# A nanobody meets a nuclear transport factor 2 family protein

A glutamate sits on a helix of our target, offering its negative charge beside a patch of leucines and threonines. The target is a nuclear transport factor 2 family protein from Erythrobacteraceae, and the binder is a nanobody. Every structure and binding effect here is a computed prediction, not a measurement.

Target sequence: MFSWLTKSRLQTARAFVEAMNGRDFAQIKNYLADDVRFIDSSGRELQSADKCLELFHRLLATAPDLQIEIGAIAERGNDILISGRSKTSTAELRGASQWRAKVEGGKIIEWQMYSNRLTPSLILLLMKDES

Starting nanobody: EVQLVESGGGLVQPGGSLRLSCVGSGRTSDILVTGWYRQAPGQEPEFLARIWSSGTTTYADSVKGRFTISRDLAKSTVYLQMDYLKPEDTAVYYCNAAVYLATGPAWGQGTQVTVSS

This is the structural model for those sequences.
């Protein structure tokens, strides 16, 4: 397949955010690598597309009005950096303002979120205990 | 599906206490968060408190220090303990829950709380 026919890494990261905003879980899944790493604002990690999808289903169920507004998006080395804001009436889930994506083969292999204020770990808040 | 039923409302004098219960049935293990809200006539619902499946609690500033949310997982019940009640606390109190893979939140029918001398 010719490389000029594939989405750029920046376009993939943008499309992933748009899929999240649209609650398009088929597209969300399509953009996730099977072994994707999700890192929340507290540094906790989830691995695998299935676990990330579970987290995202839970997130969007508890914050149905959540929208990620992209202010700027740029490549920096091997990463895609997104700045913007997350908007929701659910205060515990508000505050994320930056994201870092690593994209390979048209899929997100790493997704890290950053918050501009102290917020609870999404993983601890939404996922059941992992003992 | 999850069904929620509130109880424990009633008439209480200013300065009194009341404990509300929100009893869940159905897919209660899929509840992600349960919240308490109240609505006075002609107003939008006001958030009071919520408890996440992790046990994390959050309170509105207007009730912090007077209201306490808690749960009994074995009974699928979430409580709202309300202390130092004021006439301004008079409202219909509702619980709701966000449920994993549900089409929308579950709401109870509401329970009336009246604070009056």

We number each chain sequentially, without an antibody scheme. Our glutamate is Glu92, and the binder meets it with Arg50, Trp52 and Thr58, all in CDR2. Each variant is built on, and compared with, the best design so far: the incumbent.

## The helix around the target's Arg58

V33T/Y100E yields a binder predicted to grip the target about as firmly as the incumbent, which stays. In CDR3, Tyr100 lies against the target's Glu54, His57 and Arg58. Glutamate forms a salt bridge with that arginine but approaches the like-charged Glu54, so the effects may cancel. In CDR1, Thr33 only grazes the target's Thr62, where valine makes firmer contact.

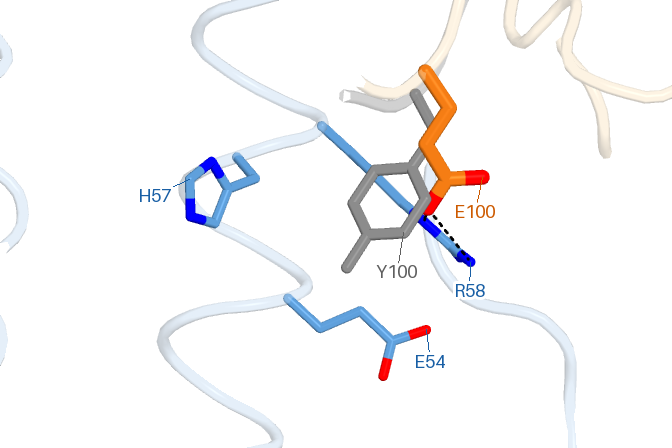
Y100E beside the target's Glu54, His57 and Arg58, with the old side chain gray, the new one orange and target residues blue. Throughout, dashed lines are the polar contacts of just the one model drawn; the text goes by what most predictions agree on, which may be fewer bonds.

## CDR2, Glu92 and the leucine patch

W52R/L101H probably impairs binding severely, and no reliable complex emerges. Trp52 spans the target's Thr62, Thr90, Leu93, Leu125 and Leu126, and both touches and hydrogen-bonds to Glu92. Arginine may be too narrow and polar for that surface, though CDR3's Leu101, which touches the target's His57, also changes.

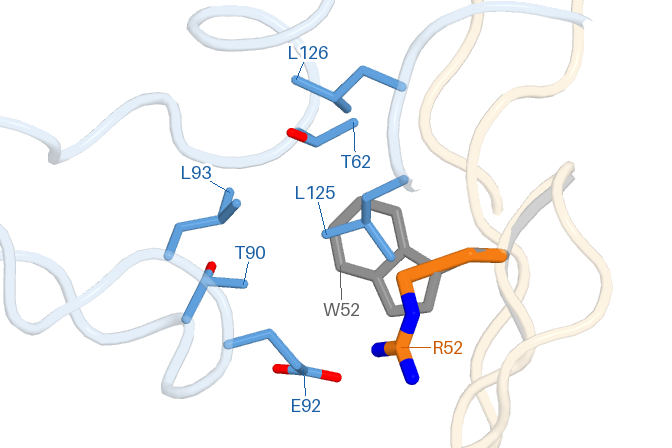
W52R overlaid on the incumbent's pose, with the target's Glu92, Leu125 and neighbors.

With R50L/S54T, the modelled association deteriorates sharply, leaving no dependable pose. Leucine cannot replace Arg50's salt bridge to the target's Glu92, and threonine adds a branch where Ser54 meets the target's Leu125. Either could matter.

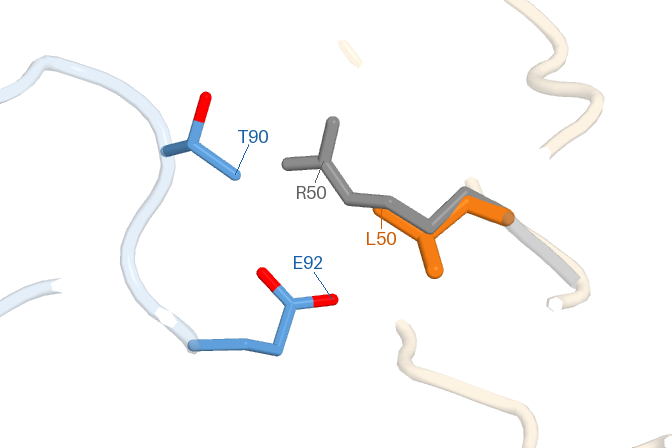
R50L overlaid on the incumbent's pose, near the target's Thr90 and Glu92.

Computed affinity following R50G/T58I falls steeply, again without a trustworthy pose. Glycine gives up the salt bridge to Glu92, and isoleucine lacks the hydroxyl that Thr58 offers the same target residue. That acid plausibly needs its charged partner.

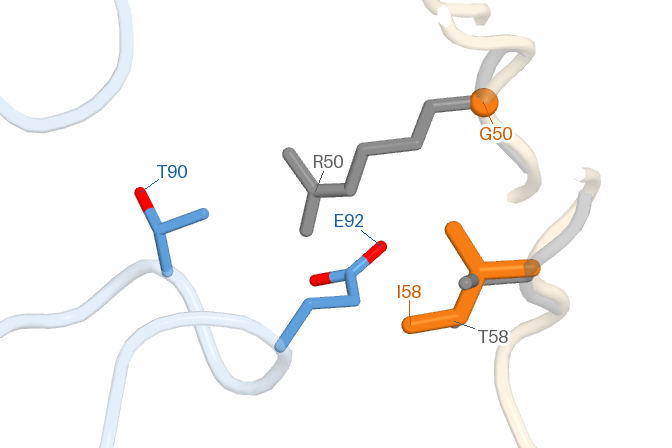
R50G/T58I overlaid on the incumbent's pose, beside the target's Thr90 and Glu92.

Predicted affinity for the T56I/V99L variant goes up greatly, and it becomes the incumbent. Ile56 keeps threonine's contact with the target's Leu125, but with a fully nonpolar side chain that should suit leucine better. CDR3's Leu99, like valine, only brushes the target's Ala61.

We also see new contacts with the target's tail. The binder's Ser53 hydrogen-bonds to Asp129 and pairs backbones with Glu130, while framework Arg71 forms a salt bridge with Glu130. We cannot divide the credit between the mutations.

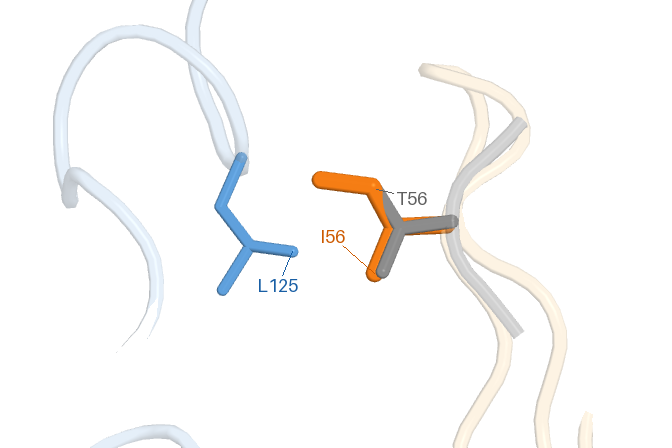
T56I next to the target's Leu125.

Assuming the binder acquires S54Y/T58N, the complex is expected to be far less stable, and its geometry becomes uncertain. Ser54 now nestles against the target's Lys128, backbone bonded to backbone, where tyrosine may not fit. Asparagine also changes the group facing the target's Glu92.

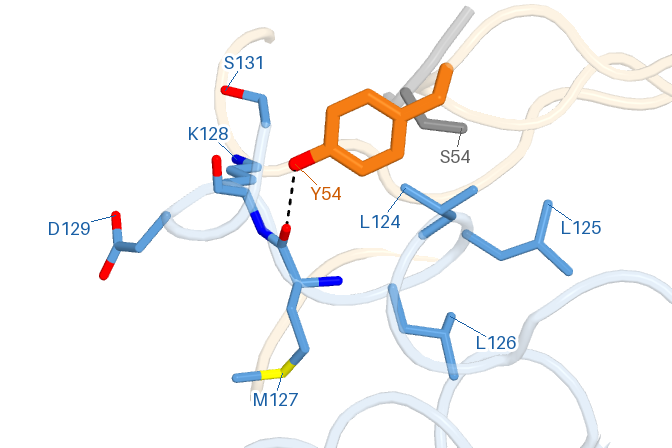
S54Y along the target's tail, including Leu125, Lys128 and Asp129.

W52F/Y100R yields a binder predicted to grip far less firmly, with no convincing placement. Phenylalanine is smaller than tryptophan and cannot hydrogen-bond to the target's Glu92. Arg100 would bring positive charge toward the target's Arg58, another possible cost.

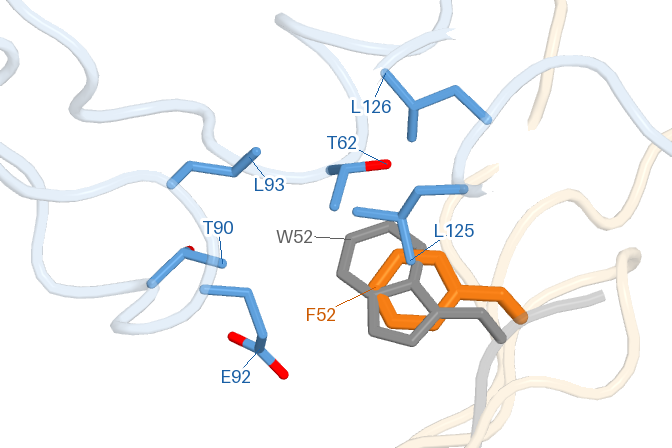
W52F among the target's Thr62, Glu92, Leu125 and neighbors.

## The edges: Thr62 and the target's tail

T58S/A98Y probably impairs binding. Serine preserves the hydrogen bond to the target's Glu92. In CDR3, Ala98 touches the target's Thr62, and tyrosine extends to Pro64 as well. The added contact does not explain the decline; the ring's bulk or threonine's missing methyl might.

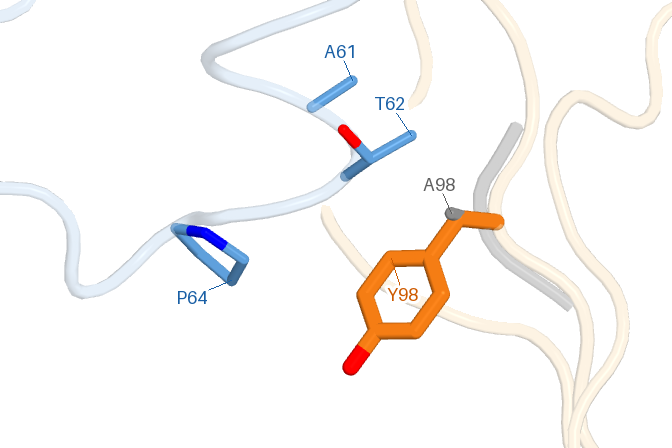
A98Y beside the target's Ala61, Thr62 and Pro64.

With S54A/A98H, the modelled association deteriorates greatly. Ala54 still touches the target's Lys128 but loses the backbone hydrogen bond, suggesting a shifted loop. His98 adds contact with the target's Pro64 and a hydrogen bond to Ala61's backbone. Again, a larger residue here reaches more surface in a design that fares worse.

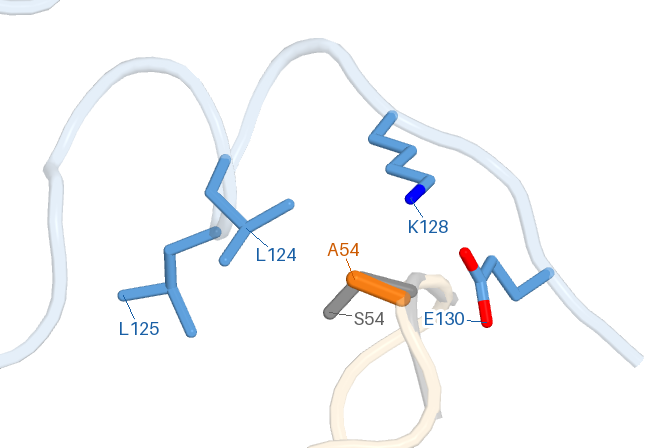
S54A near the target's Leu124, Leu125, Lys128 and Glu130.

Computed affinity following S53R/A102E increases, and both mutations carry forward. Arg53 replaces serine's hydrogen bond to the target's Asp129 with a salt bridge and keeps the backbone bond to Glu130. Matching this acidic tail may outweigh approaching the target's positive Arg58. CDR3's Glu102 just skims the target's Ala61, where alanine has no steady contact, but we cannot exclude a contribution.

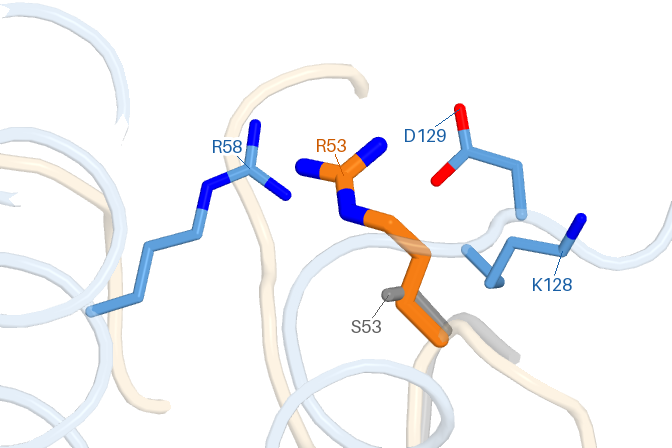
S53R with the target's Arg58, Lys128 and Asp129.

Predicted affinity for the T58Q/E102M variant goes down sharply, and no reliable pose remains. Glutamine is longer than threonine and may fit poorly against the target's Glu92. Methionine removes a charge near the target's Ala61, though that faint contact explains little.

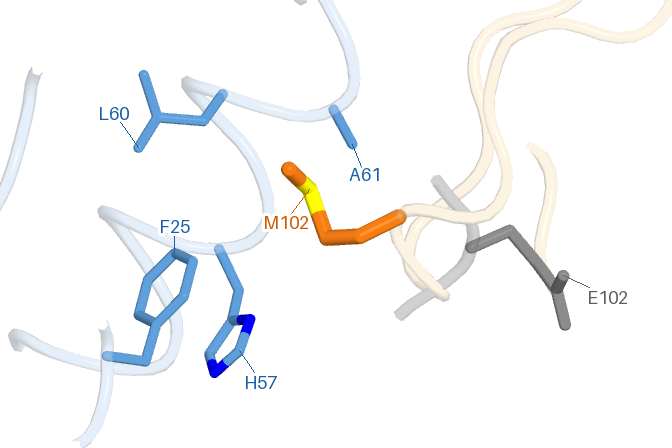
E102M near the target's Phe25, His57, Leu60 and Ala61.

## The nonpolar center

Assuming the binder acquires L32D/W52M, the complex is expected to be much less stable, with no settled arrangement. CDR1's Leu32 rests against the target's Arg58 and Thr62. Aspartate might attract the arginine but sacrifices nonpolar surface, while methionine lacks both tryptophan's broad ring and its hydrogen-bond donor.

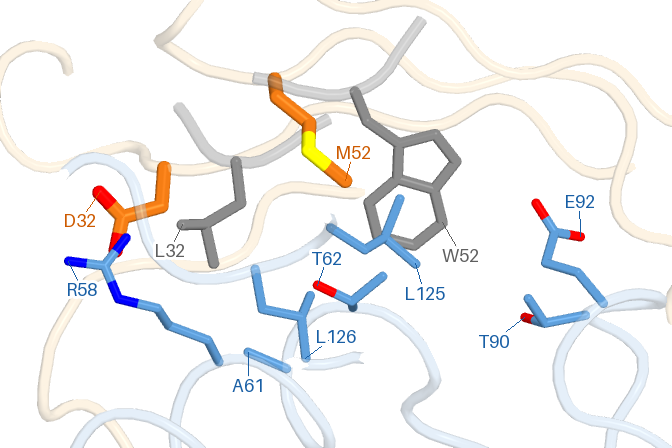
L32D/W52M facing the target's Arg58, Thr62, Glu92, Leu125 and neighbors.

I56T/L99F yields a binder predicted to grip less firmly. Thr56 still touches the target's Leu125, and Phe99 remains at the fringe of the target's Ala61. The contacts hardly differ, but the result fits our inference that position 56 prefers a nonpolar side chain.

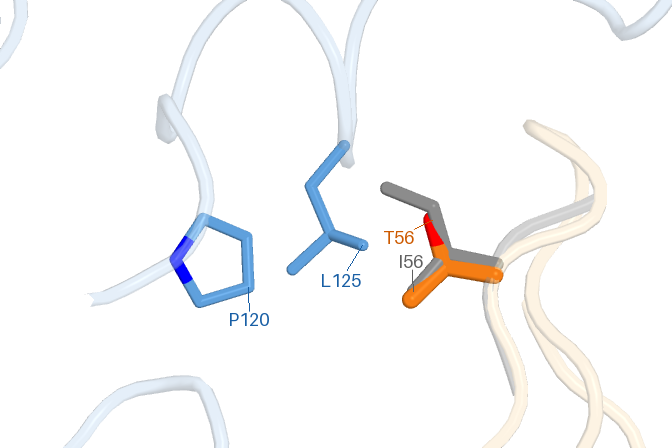
I56T beside the target's Pro120 and Leu125.

W52F/I56V probably impairs binding severely. Val56 still reaches the target's Leu125, but Phe52 loses Thr90, Leu93 and the hydrogen bond to Glu92. The binder's Leu32, Val33 and Ala98 also lose hold of the target's Thr62. Tryptophan may therefore help seat the other loops, although the smaller valine could share responsibility.

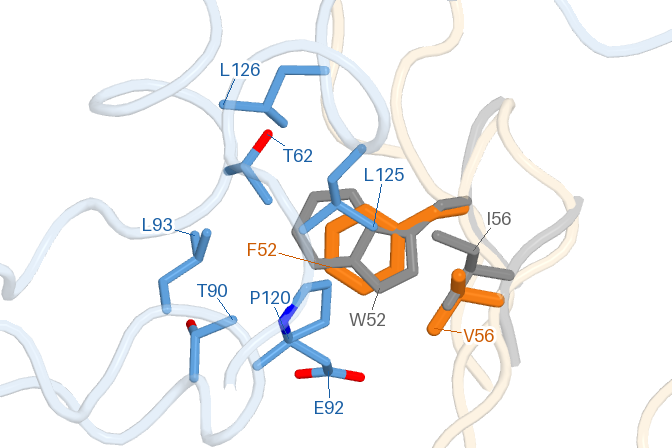
W52F/I56V against the target's Thr62, Glu92, Leu93, Leu125 and neighbors.

## Around Glu92 and CDR1

With R50G/L99P, the modelled association deteriorates sharply, and the binder has no credible placement. The salt bridging arginine opposite the target's Glu92 is removed again. Proline may also distort CDR3, even though Leu99 has only a glancing contact with the target's Ala61.

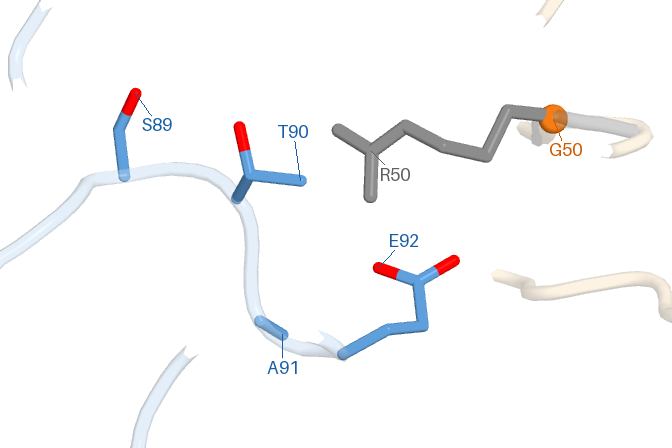
R50G overlaid on the incumbent's pose, near the target's Ser89, Thr90, Ala91 and Glu92.

Computed affinity following S29R/T58P increases, making this variant the incumbent. Pro58 stays against the target's Glu92 without threonine's hydrogen bond, so that bond appears dispensable. In CDR1, neither Ser29 nor Arg29 makes steady target contact. The contacts do not explain the gain; proline may stiffen the binder in a useful shape.

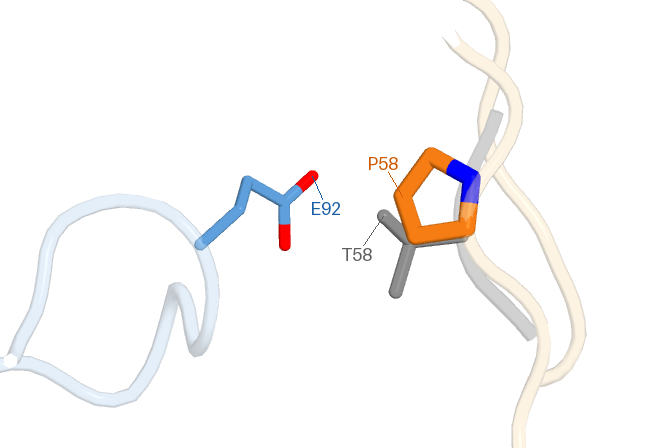
T58P beside the target's Glu92.

Predicted affinity for the L32Y/G55F variant goes down steeply, with no dependable pose. Tyrosine may crowd the target's Arg58 and Thr62, where leucine fits. CDR2's Gly55 lightly touches the target's Glu130, and phenylalanine could obstruct the tail or strain the binder's turn.

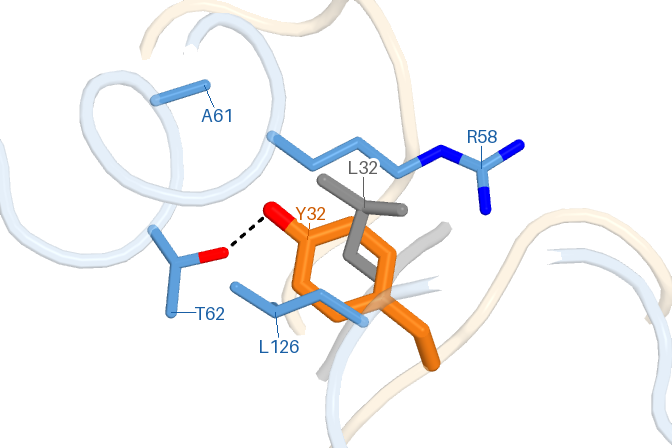
L32Y among the target's Arg58, Ala61, Thr62 and Leu126.

## What this target wants

The best design carries S29R/S53R/T56I/T58P/V99L/A102E and is predicted, with a confidently modelled interface, to bind far better than the start.

Final nanobody: EVQLVESGGGLVQPGGSLRLSCVGSGRTRDILVTGWYRQAPGQEPEFLARIWRSGITPYADSVKGRFTISRDLAKSTVYLQMDYLKPEDTAVYYCNAALYLETGPAWGQGTQVTVSS

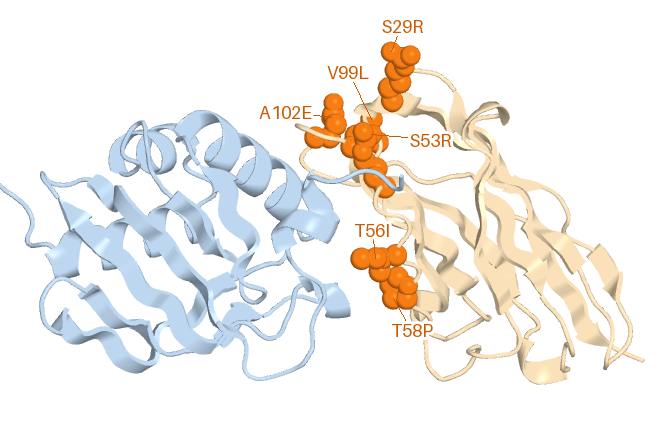
The final complex, with the target pale blue, the binder pale orange and side chains that differ from the start as orange spheres.

Mutations always come in pairs here, so each preference is an inference. The predictions favor an interface centered on CDR2: Trp52 across the target's threonines and leucines, Arg50 paired with Glu92, and nonpolar Ile56 against Leu125. They also favor positive charge toward the target's Asp129 and Glu130, supplied by Arg53 and Arg71.

Around that center, compact side chains fare best: the binder's Ser54, Gly55, Pro58 and Ala98, with Leu32 and Val33 against the target's Thr62. The binder's Tyr100 and Leu101 cover the target's His57, although a variant with glutamate at position 100 holds its own.

The predictions argue against replacing the binder's Trp52 or Arg50, putting aspartate or tyrosine at its position 32, or adding rings at 54, 55 or 98. On this target, extra contacts alone do not make a better predicted binder.